# Designing a minibinder against DcrB

The site on DcrB, an inner membrane lipoprotein of Enterobacterales, posed a problem of mixed chemistry: a binder had to cover hydrophobic strands while accommodating the polar and charged groups among and around them.

Target sequence: MRKFIRYLSVGLLVIGLAACDQKKDNTSDTHSAAASQQAAQTITLPGGKLSFTLPSGMSDQTGKLGTTTNNMHVYANSNGQQAVIVIVGSATNDGLDVLTQRLEDQQRNRDPQLQVVSDKAITLSGQPAQQLDTVISAKNQTNWSTVVMTKVDGKLVTLQISLPADNQAQSQTIAEDIVKTITLN

Starting binder, 71 residues in three helices: QSKKEKAKKYKKEFKKLEKKFEKEFKESGSDNEFALNFIFDLIDLPAIYANEDDAKEYKKAIKNFFKSILQ

Folding the sequences together gives this model.
């Protein structure tokens, strides 16, 4: 009785049946002001070495990880169906192609029917990067995943964009729009 | 202790954490599967690193985040 009634703070509210990718701004009404105050914004990681544009409607959830590291950054929209994860790792001598293959293997362990949409070398501000686009299903939920990997000062940096997969073309477009805003300084 | 042995140990620890979260998610009765997949993404990214110190920090952070979404 008392357990599940108090979980309204889970921002998803199982909105999976609701409009997932709308311009309607998901918010009900009143404080559209609060939601609209989260217009698209440029995120610059600590150290200033990587920036990207966070789409409107997303907020910084990094505080939920605790405050002991600046190496992980998490952003999500109010219904939790869109998320961006940025991780700054340690220095590594492994190539981006090897690291990308490891990630693909990890995703395939979770979903043996993983769909690899693309695995491509790209350039971010003149620097090498690798982009892995997949469609991954688990637990009755199918997600679009774009992961961009690059090295900054020898450290591996990954940026993952997680989106609904009901409209793959739309999610691919949203992910590419974010990827094209990534800059390395 | 080679880098490969440490990486194998780290990968095992995160796999155990993944199974633990899946069990706790099922027991909670939540149907917020998108949030669960998001947690698995958080686990998968650090799993490609072979750095033990990073793994400890990521494991702690991921546990904190998981608790926050079950509330």

All structures and outcomes here were predicted by a model, and none was measured. Each mutant was compared with the template, the best design up to that point.

## 1. Positions 31, 33 and 34

Swapping D to L at position 31, E to V at 33 and F to L at 34 gave a large predicted loss. At the start of helix 2, binder E33 and F34 had rested against target Q141, and F34 also against Q81. The mutant could not be placed reliably, leaving the cause unclear.

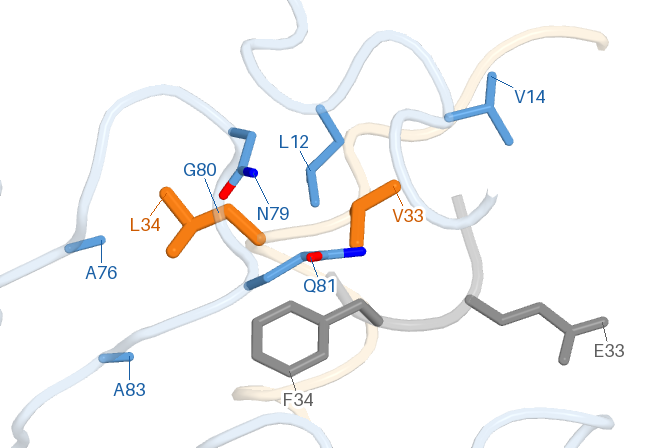
F to L at 34 and E to V at 33, overlaid on the template's pose near target N79 and Q81, with old side chains gray, new ones orange and target residues blue. Dashes in these pictures mark polar contacts in a single prediction; the text follows the consensus of the predictions, so the two can differ.

## 2. Positions 18, 41 and 58

With E to R at position 18, D to S at 41 and Y to W at 58, the mutant was more likely to bind, by the model, and became the template. Binder W58 gave up a hydrogen bond to target V88 but kept M72 and I87 and added N71 and G89, plausibly through its broader ring. Target R110 lost its salt bridge to binder position 41 and met binder R18 instead. No swap could be credited alone.

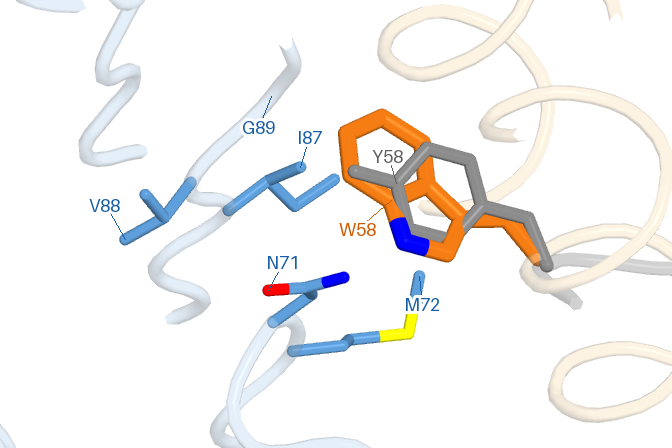
Y to W at 58, beside target N71, M72 and I87.

## 3. Positions 34 and 40

The predicted effect of F to D at position 34 and F to L at 40 was strongly negative. Binder D34 hydrogen-bonded to target Q81 and Q141, while position 40 lost its backbone hydrogen bond to target R110. Helix 3 also shed contacts with target K64, L65 and V74, suggesting a disturbance beyond the swapped sites.

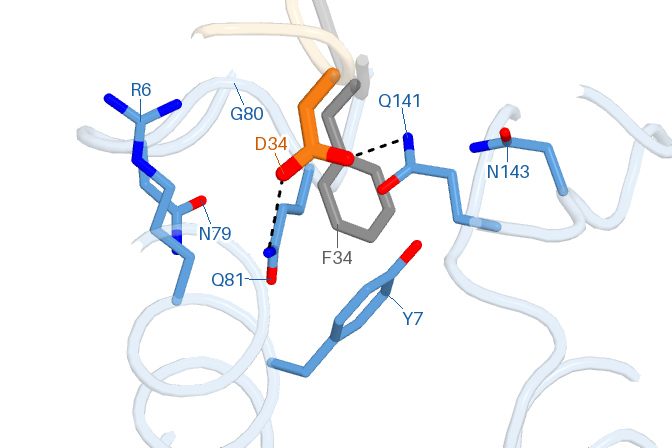
F to D at 34, near target Q81 and Q141.

## 4. Positions 38, 41, 49 and 68

Combining F to K at position 38, S to N at 41, Y to V at 49 and S to A at 68 brought a large predicted loss. No dependable complex emerged. Binder F38 had covered target V74, A83 and I85, where a charge would probably be costly, and valine could not reproduce the hydroxyl bonding of binder Y49.

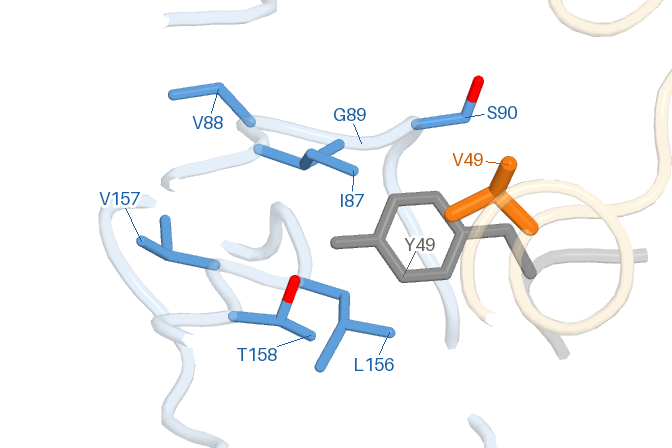
Y to V at 49, near target I87, L156 and T158.

## 5. Positions 26, 33 and 44

Swapping K to R at position 26, E to P at 33 and D to R at 44 made binding much less likely, by the model. Binder D44 had formed a salt bridge with target R110. The arginine instead reached target I87, L103 and Q160, and the binder shifted, perhaps because the reversed charge no longer suited its old partner.

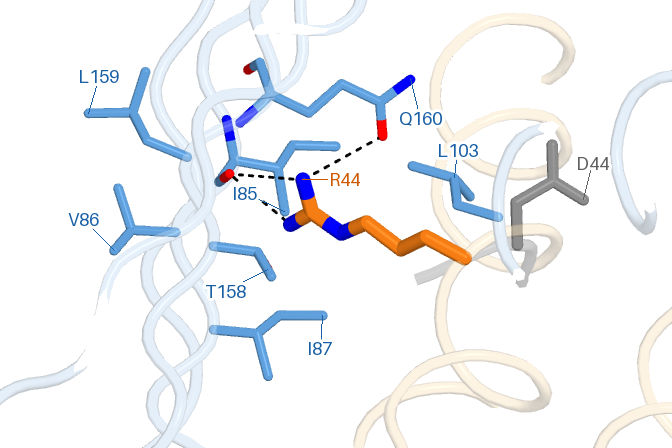
D to R at 44, among target I87, L103 and Q160.

## 6. Positions 34, 38, 49 and 60

Together, F to D at position 34, F to I at 38, Y to N at 49 and K to E at 60 produced a predicted gain, and all were carried forward. Binder N49 traded tyrosine's hydrogen bonds for one to the target S90 backbone, a reasonable partner for a short amide. Binder D34 bonded to target Q141, while binder I38 retained only target A83. D34 had also appeared in mutant 3, so it did not decide the outcome alone.

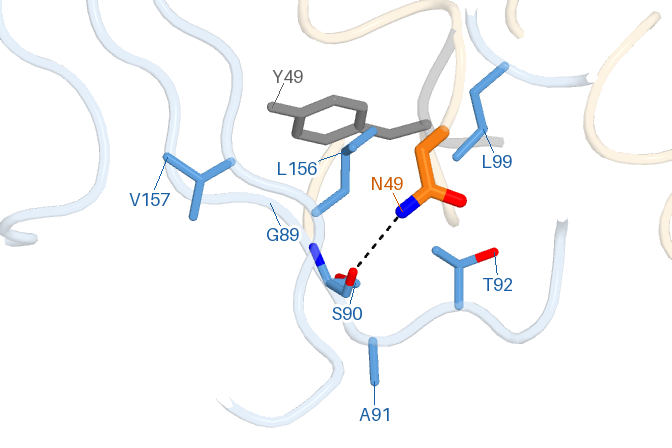
Y to N at 49, beside target S90, T92 and L156.

## 7. Positions 22 and 65

For E to Y at position 22 with F to L at 65, the predicted effect was sharply negative. Binder Y22 leaned on target K139, but position 65 lost target V74 and a backbone hydrogen bond with K64. An aromatic ring may have helped seat helix 3 for that bond.

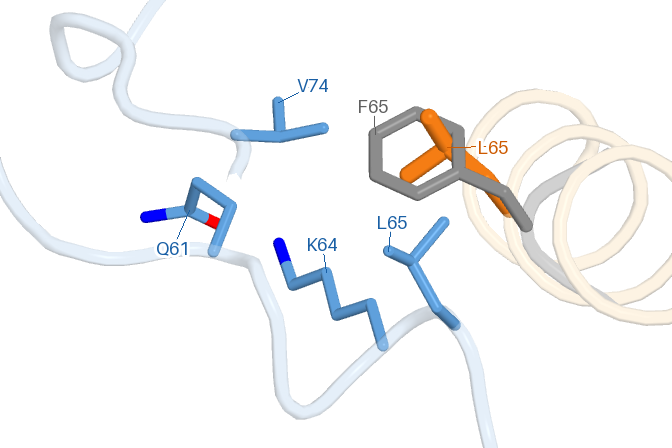
F to L at 65, near target K64, L65 and V74.

## 8. Positions 33, 34 and 61

Changing E to S at position 33, D to T at 34 and A to W at 61 caused a large predicted loss. The hydrogen bond to target Q141 passed from binder position 34 to 33. Binder W61 lay against target T69 and M72, whereas alanine had met L65. These exchanges did not clearly explain so large a drop.

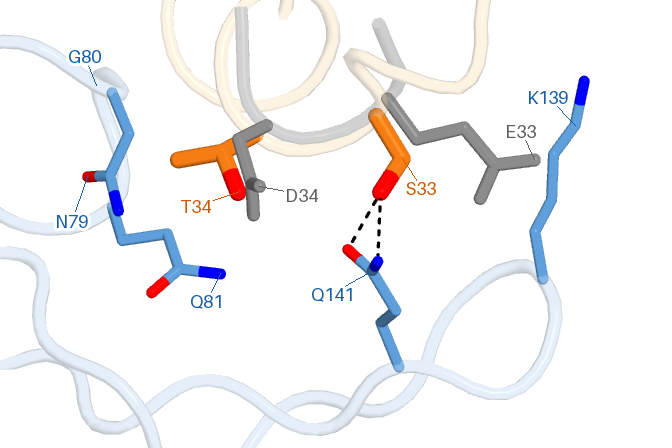
D to T at 34 and E to S at 33, near target Q81 and Q141.

## 9. Positions 11, 33, 40 and 65

Swapping K to Q at position 11, E to Y at 33, F to K at 40 and F to Y at 65 left predicted binding about level, and the template stayed. Binder Q11 added a hydrogen bond to target Q106, while position 40 left target R110. Like leucine, binder Y65 lost target V74, but it kept the backbone bond with K64, suggesting that this bond mattered more.

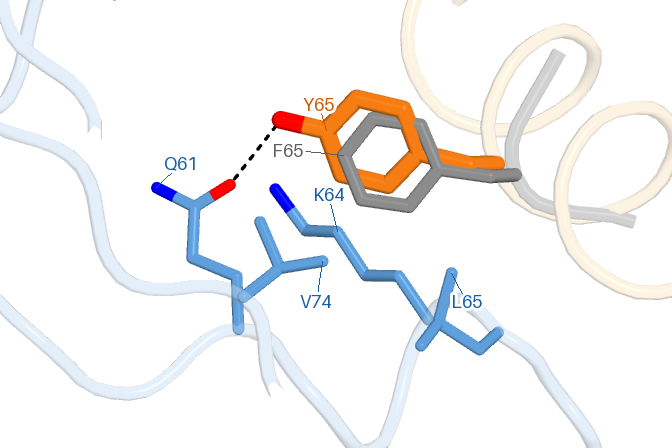
F to Y at 65, near target K64, L65 and V74.

## 10. Positions 18, 48 and 58

The mutant with R to N at position 18, I to E at 48 and W to M at 58 was far less likely to bind, by the model. Binder I48 had nestled against target L103 and L156, probably poor surroundings for a carboxylate, and glutamate turned to Q106 instead. Binder M58 lost target I87 and G89, and the binder moved.

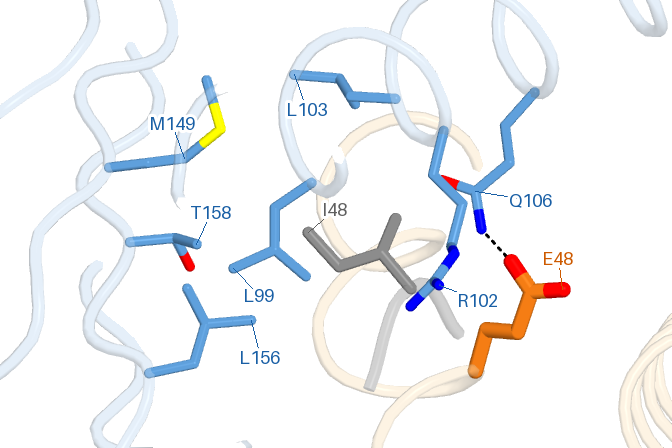
I to E at 48, among target R102, L103 and Q106.

## 11. Positions 7 and 70

Swapping A to L at position 7 and L to I at 70 had a positive predicted effect, and both entered the template. Binder L7 only grazed target R102, and binder I70 made no lasting contact. The benefit may have been indirect: binder K3 gained a salt bridge to target D94, and binder D44 a hydrogen bond to target Q106.

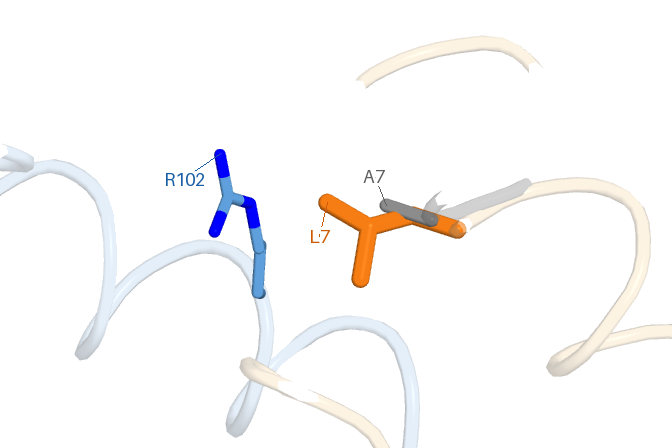
A to L at 7, near target R102.

## 12. Positions 7, 33, 42 and 48

After L to P at position 7, E to D at 33, L to I at 42 and I to M at 48, the predicted loss was large. Binder M48 lacked isoleucine's contacts with target L99 and L156, and the binder settled differently. Proline may also have distorted helix 1, whose K3 lost target D94.

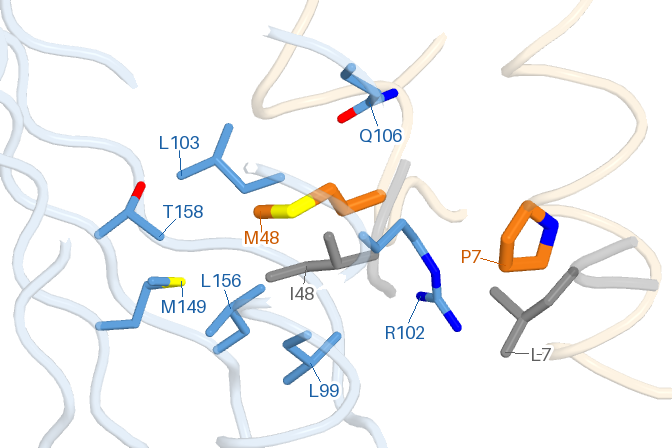
I to M at 48 and L to P at 7, with target L99, R102 and L156.

## 13. Positions 33, 42, 45 and 49

Swapping E to N at position 33, L to R at 42, L to M at 45 and N to H at 49 was strongly negative in the prediction, with no trustworthy placement. Binder L42 had covered target M72 and V74, and binder L45 target I85, I87, L103 and V147. Arginine in this oily patch was a plausible but unisolated cause.

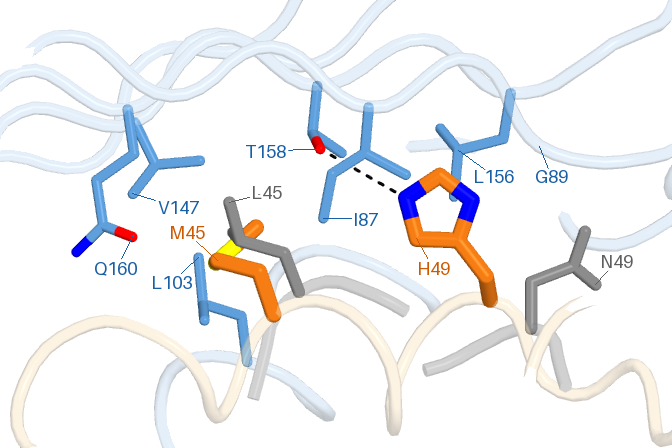
N to H at 49 and L to M at 45, near target I87, L103 and L156.

## 14. Positions 22, 34 and 54

With E to G at position 22, D to Q at 34 and D to E at 54, binding became much less likely, by the model. Binder Q34 left target Q141 for N77 and N79, while binder E54 still bonded to target S90. Losing the Q141 anchor, or loosening helix 1 with glycine, may have been responsible.

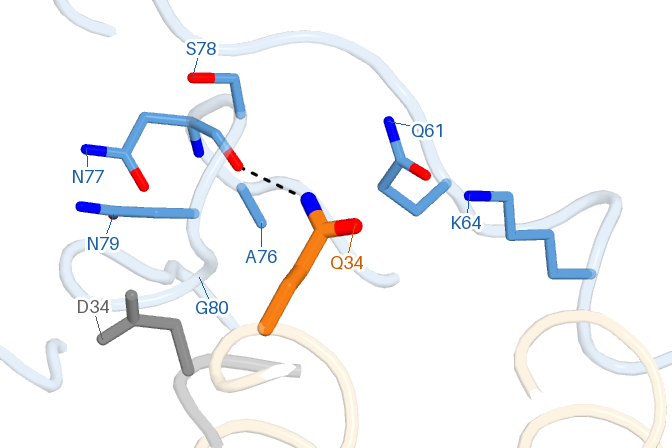
D to Q at 34, near target N77 and N79, with the template overlaid on the mutant's pose.

## 15. Positions 7 and 18

The predicted effect of L to K at position 7 and R to E at 18 was roughly neutral, and neither was kept. Binder E18 formed a salt bridge with target R110, but binder K7 sat near the like-charged target R102, and hydrogen bonds to target Q106 and Q141 disappeared. These changes may have cancelled out.

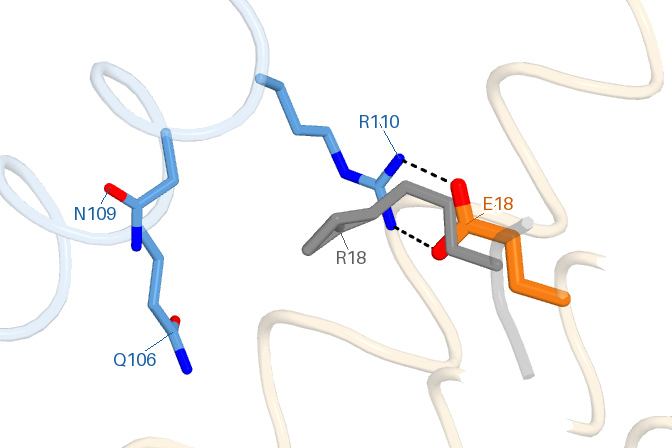
R to E at 18, near target Q106, N109 and R110.

## What the predictions favored

Mutant 11, which also carried the swaps of mutants 2 and 6, was the best overall and a large predicted gain over the start.

Final sequence: QSKKEKLKKYKKEFKKLRKKFEKEFKESGSDNEDALNIIFSLIDLPAINANEDDAKEWKEAIKNFFKSIIQ

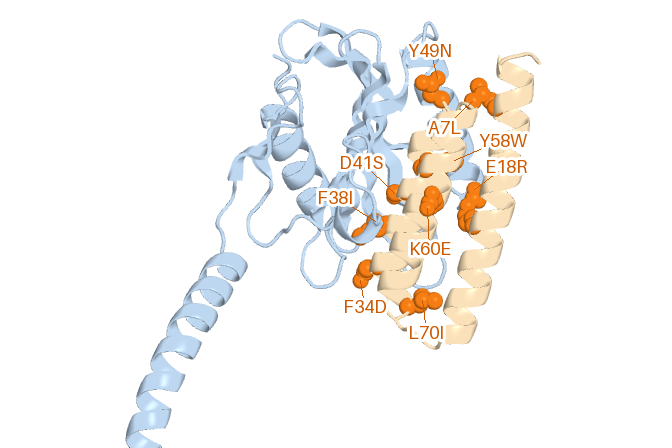
The final complex, with DcrB pale blue, the binder pale orange and side chains differing from the start as orange spheres.

Because swaps always came in groups, preferences at single positions remained inferences. The predictions favored an aliphatic center, with binder L42 on target M72 and V74, binder L45 on target I85 and I87, and binder I48 on target L103 and L156. Beside it, they favored aromatic rings at binder positions 58 and 65, over target M72 and L65.

At the rim, they favored short polar side chains: binder D34 for target Q141, binder D44 for target Q106 and R110, and binder N49 and D54 for target S90. They disfavored mutants that put charge at binder positions 38, 42 or 48, reversed the charge at 44, removed the ring at 58 or 65, or introduced proline or glycine into helix 1.